Q: The target is the type II toxin-antitoxin system HicA family toxin from Eubacteriales.

Target sequence: MSKNLDDILKNKGDLKPRQVEKVFNANGWYIVRTNNHNIYKKKGRPELVIAPIGNMNWKTFRDTCKRCGMAM

Starting nanobody, numbered sequentially: EVQLQESGGGLVQAGGSLRLSCAASGSISSINRMGWYRQAPGKQREVVAVIFSDGDIDYVDSVKGRFTISRDNAKNTVYLQMNSLKPEDTAVYYCNVPVGSDYGSSEWGKGTLVTVSS

Predicted complex (target, then binder):
């Protein structure tokens, strides 16, 4: 996915796992564990980000991106 | 379109050493990070080591001092030198590299089995 975050969010559709991974990785969040969920970490940050292994609700994705300061 | 091939796994006695390699081929531009992960039977796939383009490295605590991640950018290859191996290190080891023009997506290798006998 090459669209920026604002373009992704205006569609208001659930995100495929690859779309979520693309945005998180572009913002420095990399996967550290995967099982029933994908768990992401960013160097220098104390929190973890949890994403479902399947499609992610767009509101949850938006709120996660805002909480973590991900680029719009 | 990106192909990852892990190698270097095998059976080794506790205390022994192995060196894993992961060669990336296909449509690869620049690689901003590479990682080694492992999955033991019945467990989740977990990070072992990540090396970033700025040379910074992150290890899981259980392998610090025993494992060393490195990369050869000319060969698009990442290595994991595993020393002082323990039975608890037994797992399938996978490499993970970013793909695509913006480095946001990643691909997994097919895995290489490491078995450490007591």
């Amino acid at each position: 996915m090459s669209k920026n975050l604002d373009d992704i969010l205006k569609n208001k559709g659930d995100l495929k796992p690859r779309q979520v991974e693309k945005v998180f990785n572009a913002n420095g969040w990399y996967i550290v564990r995967t099982n029933n969920h994908n768990i992401y970490k960013k160097k220098g940050r104390p929190e973890l980000v949890i994403a479902p292994i399947g499609n992610m609700n767009w509101k949850t994705f938006r709120d996660t991106c805002k909480r973590c300061g991900m680029a719009m | 379109e990106v192909q990852l091939q892990e190698s270097g796994g095998g059976l080794v006695q506790a205390g022994g050493s192995l060196r894993l390699s992961c060669a990336a081929s296909g449509s690869i531009s620049s690689i901003n990070r590479m990682g080694w992960y492992r999955q033991a039977p019945g467990k989740q796939r977990e990070v072992v080591a990540v090396i970033f383009s700025d040379g910074d490295i992150d290890y899981v605590d259980s392998v610090k001092g025993r494992f060393t991640i490195s990369r050869d950018n000319a060969k698009n290859t990442v290595y994991l030198q595993m020393n002082s191996l323990k039975p608890e290190d037994t797992a399938v080891y996978y490499c993970n590299v970013p793909v695509g023009s913006d480095y946001g997506s990643s691909e997994w290798g097919k895995g290489t089995l490491v078995t450490v006998s007591s």

A: Every structure here is modelled, and every effect on binding is a computational judgement of the predicted interface, not a measurement.

Q: What happens with D58N in the binder's CDR2 and S105I in its CDR3?

A: This mutant is predicted to be damaging, so the starting design remains the incumbent, the best so far. The replacements remove a negative charge and add a hydrophobic side chain. Neither design is placed reliably on the target, so contacts cannot explain the difference.

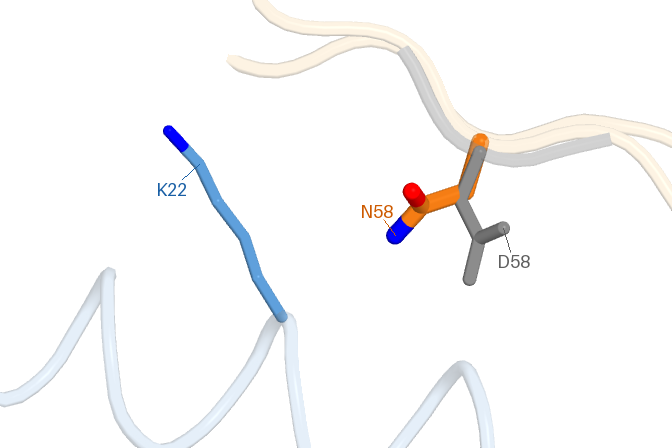
D58N near target K22, with the old binder laid onto the new pose (old side chain gray, new one orange, target residues blue). Dashes in these pictures mark polar contacts in a single prediction; the text goes by what most predictions agree on, which may be fewer bonds.

Q: How about R33Q in CDR1 with S106N in CDR3?

A: Together they are expected to hurt, and both are dropped. Neutral amides take the place of a charged arginine and a small serine, but the binding mode stays too uncertain to suggest a cause.

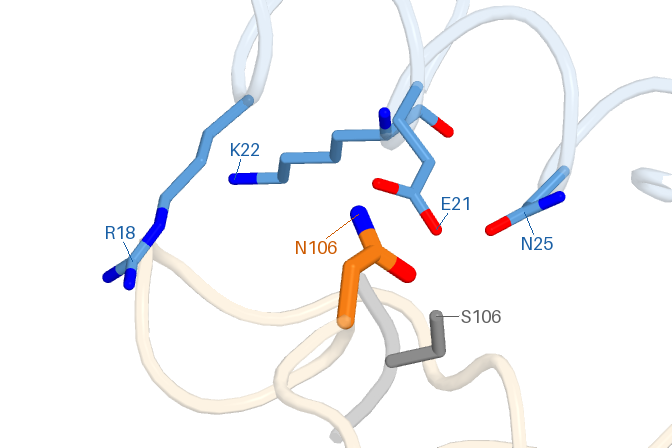
S106N with target R18, E21, K22 and N25.

Q: And G104R with S106T, both in CDR3?

A: The pair is predicted to be tolerated, with no clear gain, so the incumbent stays. Adding a long, positive side chain and a branched one to the loop still leaves the nanobody without a well-defined position on the toxin.

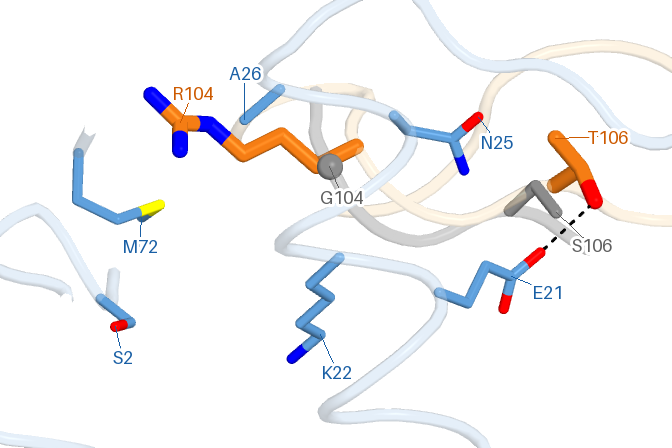
G104R and S106T with target S2, E21, K22, N25, A26 and M72.

Q: What do S105N and S106Q do in that loop?

A: They are expected to enhance affinity, and this mutant becomes the incumbent. A credible pose emerges in which binder Q106 hydrogen-bonds to target E21 and rests against N25, while binder N105 only grazes target K22. Glutamine may reach this target helix better than a shorter side chain, though neither replacement is assessed alone.

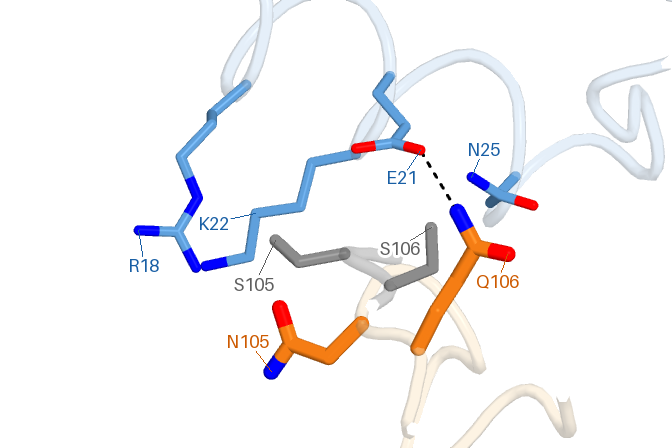
S106Q and S105N with target R18, E21, K22 and N25.

Q: Does Y103F, also in CDR3, change anything?

A: It is predicted to be neutral and is not carried forward. Either ring merely brushes target N25 and A26, which suggests that the tyrosine hydroxyl has little to do here.

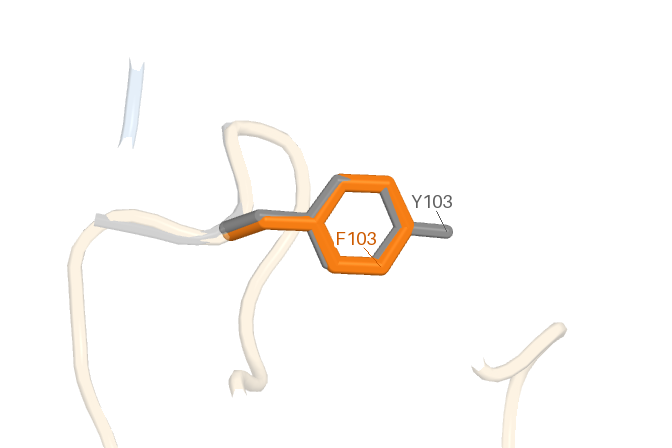
Y103F, with no target residue close enough to draw.

Q: What about G100Y in CDR3?

A: This replacement is predicted to be highly advantageous and gives a new incumbent. Glycine has no consistent contact, whereas tyrosine lies against target E21, K22 and N25 and hydrogen-bonds to N25. Its ring probably covers helix surface that glycine leaves bare.

The pose also shifts. Binder R33 gives up a hydrogen bond to target N25 and contact with Y30, instead forming a salt bridge with E21 and leaning on N25. In the binder's framework, V47 meets target Y30, while Q44 leaves target T34.

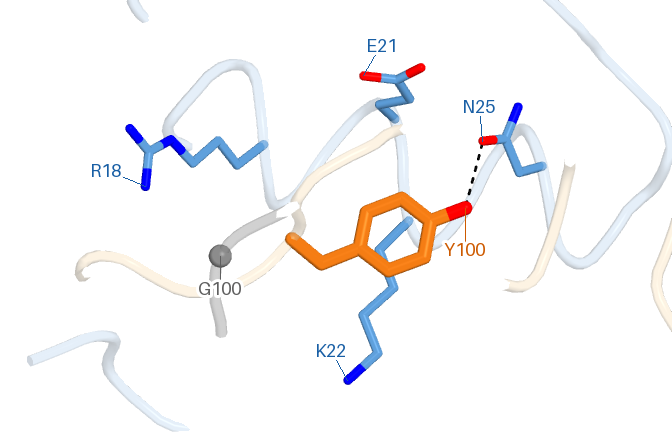
G100Y with target R18, E21, K22 and N25, the old binder laid onto the new pose.

Q: Suppose D58Q in CDR2 is combined with Y100V in CDR3?

A: That is expected to reduce affinity sharply, and the incumbent stands. Binder D58 hydrogen-bonds to target Y30 and sits against Y30 and K43, while binder Y100 covers the helix. With both replaced, no dependable pose remains. Losing the charge, the ring or both could be responsible.

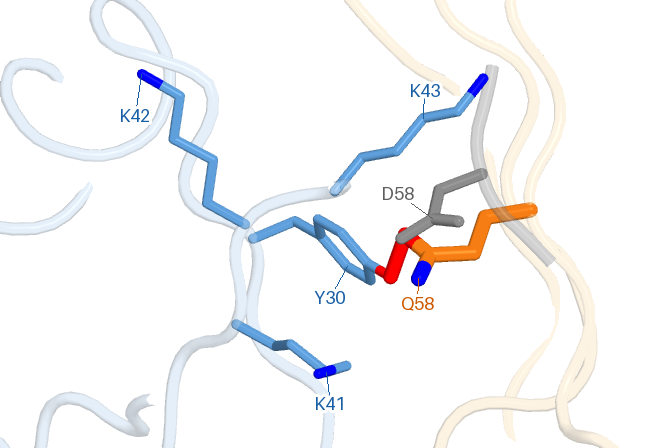
D58Q with target Y30, K41, K42 and K43.

Q: How does D58H fare alongside P98L in CDR3?

A: It is expected to hurt badly, so neither replacement is kept. The mutant loses both the aspartate that engages target Y30 and K43 and the proline that rests on target E21, and its placement becomes uncertain. Proline may also help shape CDR3, but the effects cannot be separated.

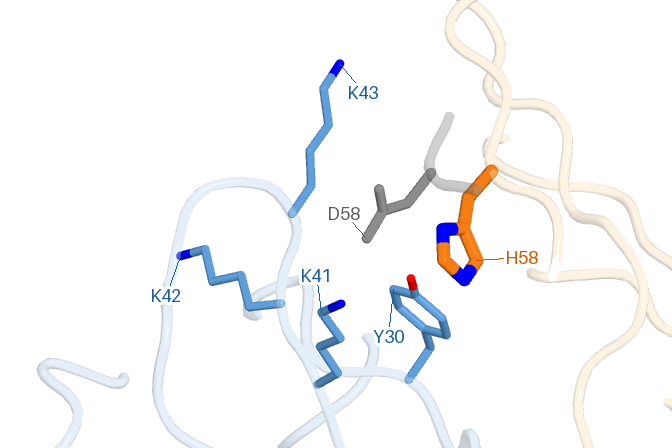
D58H with target Y30, K41, K42 and K43.

Q: What does Y100S do on its own?

A: Serine is predicted to be severely damaging, so tyrosine stays. S100 makes no lasting contact with the target, and the pose shifts. Binder R33 loses its salt bridge with target E21, returning to its hydrogen bond with N25 and contact with Y30. Binder V47 and F52 part from target Y30 and N25 respectively, while binder Q44 gains a hydrogen bond to the target's own R33. Apparently a hydroxyl without the ring's reach and surface is insufficient.

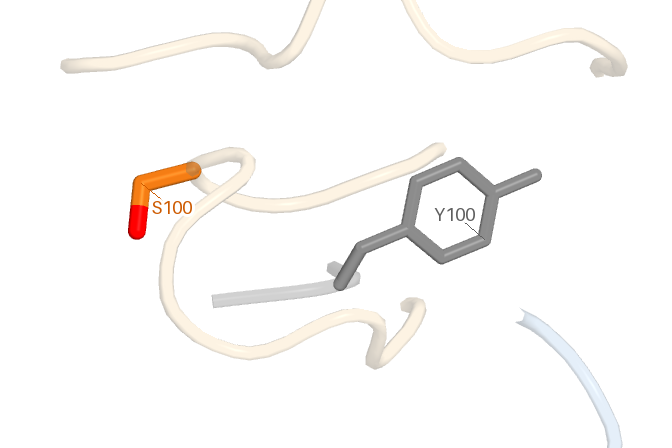
Y100S, with the old binder laid onto the new pose and no target residue near enough to draw.

Q: And D58M in CDR2 with G104Q in CDR3?

A: This mutant is expected to reduce affinity greatly and is set aside. In the incumbent, D58 engages target Y30 and K43, and the G104 backbone hydrogen-bonds to target R18. The mutant cannot be positioned with confidence. Methionine lacks aspartate's carboxylate and glutamine restricts the backbone more than glycine, so either might contribute.

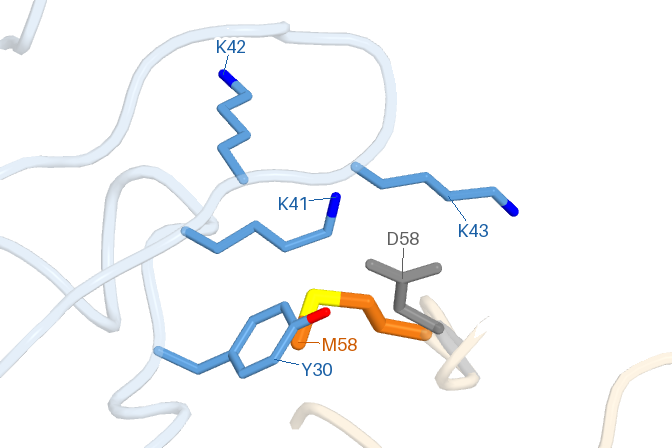
D58M with target Y30, K41, K42 and K43, the mutant laid onto the incumbent's pose.

Q: What is the call on D102T in CDR3?

A: It is predicted to be damaging, and D102 is retained. The aspartate's salt bridge with target K16 disappears. Threonine makes a backbone hydrogen bond to target R18, and binder Q106 gains a hydrogen bond to target E21, so new bonds alone do not guarantee a better design.

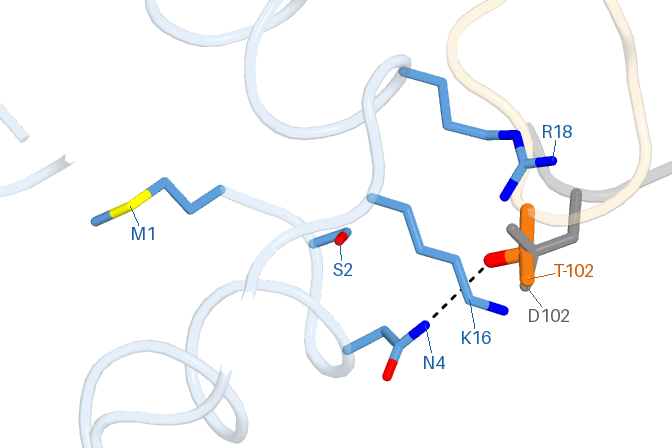
D102T with target M1, S2, N4, K16 and R18.

Q: What about D58F alone in CDR2?

A: Phenylalanine is expected to hurt severely, leaving the incumbent unchanged. It cannot reproduce aspartate's hydrogen bond to target Y30, and the pose is no longer well defined. Here the effect belongs to position 58 alone. A small acidic side chain plausibly suits a site bordered by target Y30 and the positive K43.

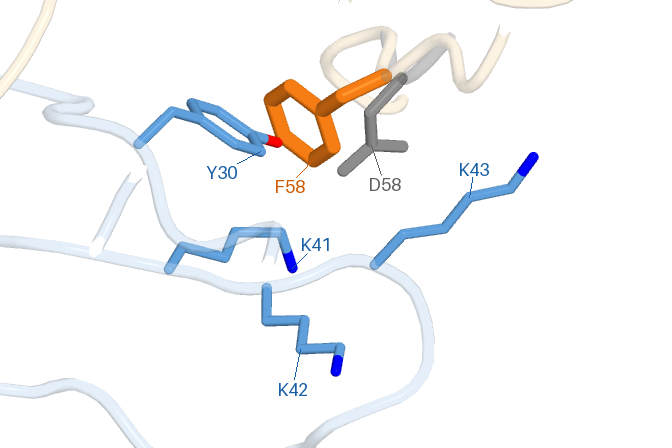
D58F with target Y30, K41, K42 and K43, the mutant laid onto the incumbent's pose.

Q: Back in CDR3, how does D102N compare with the incumbent?

A: It is predicted to be tolerated but is not adopted. Asparagine gives up the salt bridge and only skims target K16 and R18. That bridge therefore seems dispensable, and its loss alone does not explain D102T. Perhaps the loop prefers the shape shared by aspartate and asparagine to threonine's branching near the backbone.

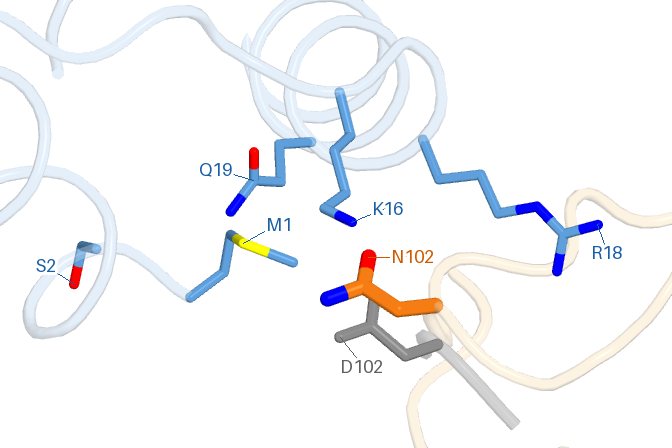
D102N with target M1, S2, K16, R18 and Q19.

Q: What follows from R33K in the binder's CDR1?

A: Lysine is expected to help, and the mutant takes over as incumbent. It keeps arginine's contact with target N25 but loses the salt bridge to target E21, and binder E107 now lies near that same negative residue. Both changes would ordinarily look unfavorable, so the contacts do not explain the gain.

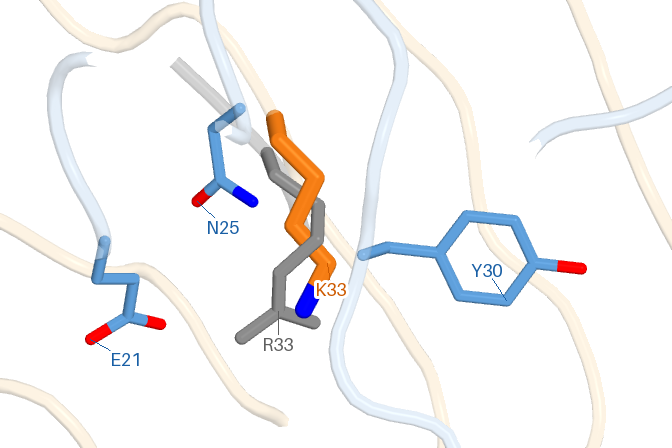
R33K with target E21, N25 and Y30.

Q: And G104T in CDR3?

A: Affinity is expected to stay about the same, and glycine remains. In the present incumbent G104 has no persistent contact with the target, and threonine makes none either, suggesting there is room for a modest side chain.

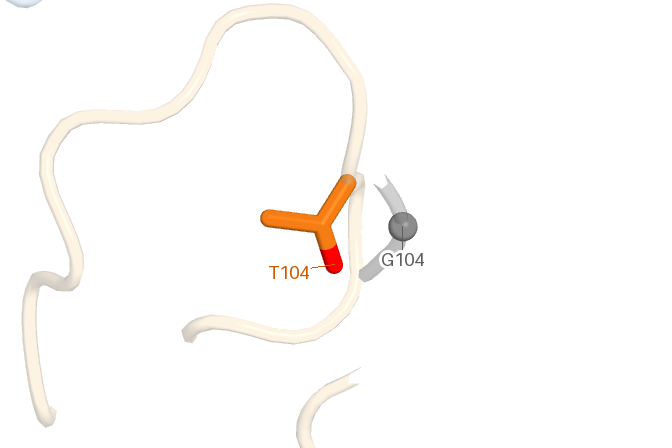
G104T, with no target residue close enough to show.

Q: What if K33H in CDR1 accompanies V50I in CDR2?

A: The combination is predicted to be very damaging and is discarded. Binder K33 rests on target N25, and binder V50 on target Y30, whereas the mutant has no convincing binding mode. Histidine may fit less well than flexible lysine, or isoleucine may crowd Y30, but neither effect is isolated.

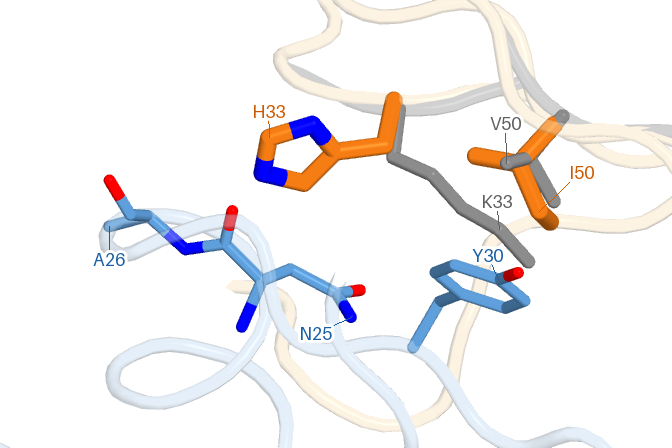
K33H and V50I with target N25, A26 and Y30, the mutant laid onto the incumbent's pose.

Q: How do I57S in CDR2 and S101T in CDR3 fare?

A: They are predicted to be advantageous, and both enter the incumbent. Position 57 keeps its backbone hydrogen bond to target K43. Where S101 only brushes target R18, T101 forms a backbone hydrogen bond with it. That bond may contribute, though exchanging hydrophobic isoleucine for a small polar serine could matter too.

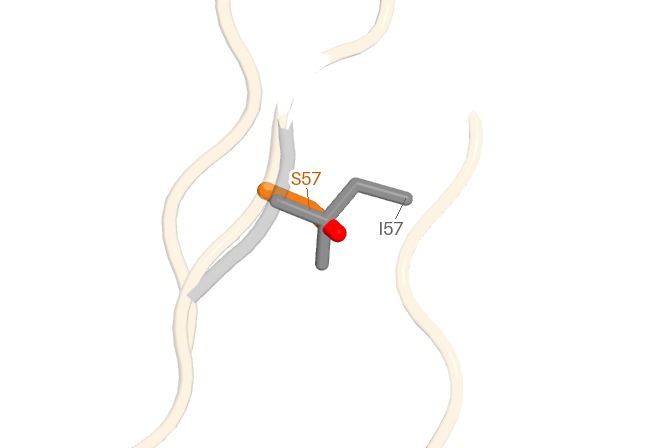
I57S, with no target residue near enough to draw.

Q: What about V50M with S57Y, both in CDR2?

A: These are expected to reduce affinity steeply, so the incumbent holds. Its V50 sits against target Y30 and its S57 backbone bonds to target K43, but the bulkier mutant has no trustworthy pose. Crowding is a plausible cause, although which replacement matters is unresolved.

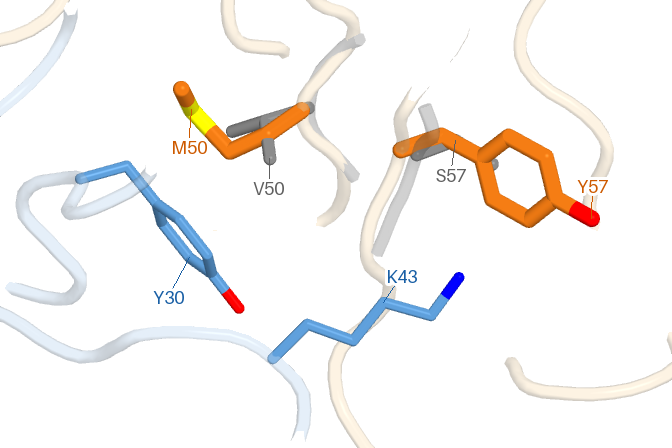
V50M and S57Y with target Y30 and K43, the mutant laid onto the incumbent's pose.

Q: And Y100R in CDR3?

A: Arginine is expected to hurt and is not kept. It makes only glancing contact with target R18, giving up tyrosine's packing against E21, K22 and N25 and its hydrogen bond to N25. Binder T101 also loses its backbone bond to target R18. Length alone seems a poor substitute for the aromatic ring.

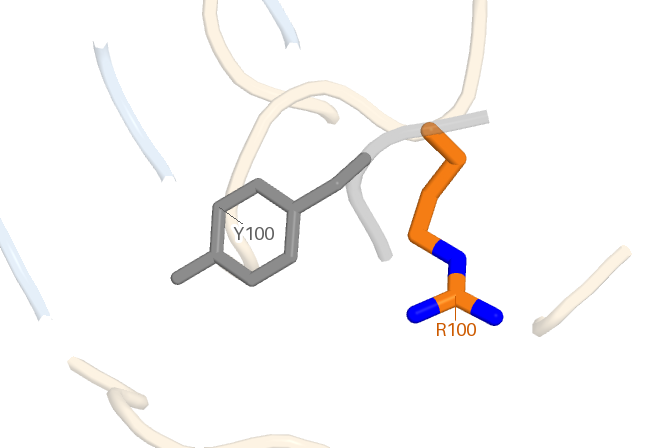
Y100R, with the old binder laid onto the new pose and no target residue close enough to draw.

Q: Which design comes out best overall?

A: The one carrying R33K, I57S, G100Y, S101T, S105N and S106Q. It is predicted to bind far better than the starting nanobody, with a confidently modelled interface.

Final sequence: EVQLQESGGGLVQAGGSLRLSCAASGSISSINKMGWYRQAPGKQREVVAVIFSDGDSDYVDSVKGRFTISRDNAKNTVYLQMNSLKPEDTAVYYCNVPVYTDYGNQEWGKGTLVTVSS

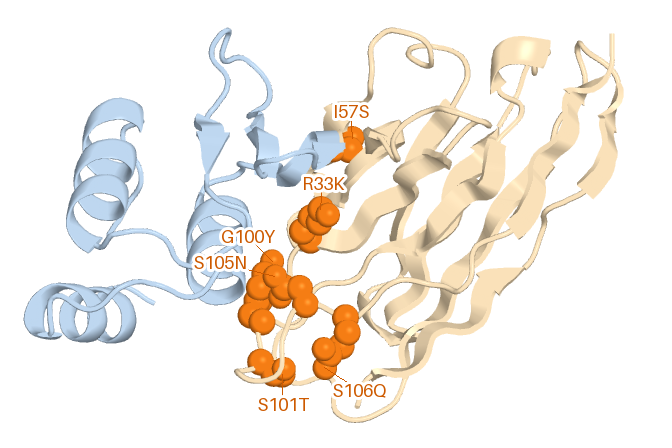
The final complex, with the target pale blue, the binder pale orange and side chains that differ from the start as orange spheres.

Q: What does this target want from a binder?

A: The predictions favor covering both the target helix bearing E21, K22 and N25 and the strand around Y30. On the helix, the clearest preference is for tyrosine at binder position 100, offering a broad ring and a hydrogen bond. Nearby, binder P98 meets target E21, binder K33 and F52 lie against target N25, and binder N32 bonds to N25's backbone. Lysine is favored over arginine at 33, for unclear reasons.

At the strand, binder V47, V50 and F52 give target Y30 hydrophobic neighbours, while framework Y37 and V47 hydrogen-bond to the backbone of target I31 and V32 respectively. Acidic CDR2 side chains complement the adjacent lysines: in the final model, D56 pairs with target K43, and D58 pairs with target K41 while hydrogen-bonding to Y30. The binder's backbone also takes part, linking S57 to target K43, and T101 and G104 to target R18. Serine at 57 with threonine at 101, and asparagine at 105 with glutamine at 106, are supported only as pairs.

The predictions leave room for asparagine at 102, phenylalanine at 103 and threonine at 104. They argue against removing the ring at 100, putting threonine at 102 or replacing D58, although only phenylalanine is assessed alone at 58. Enlarging V50 also looks risky, on evidence from paired replacements only.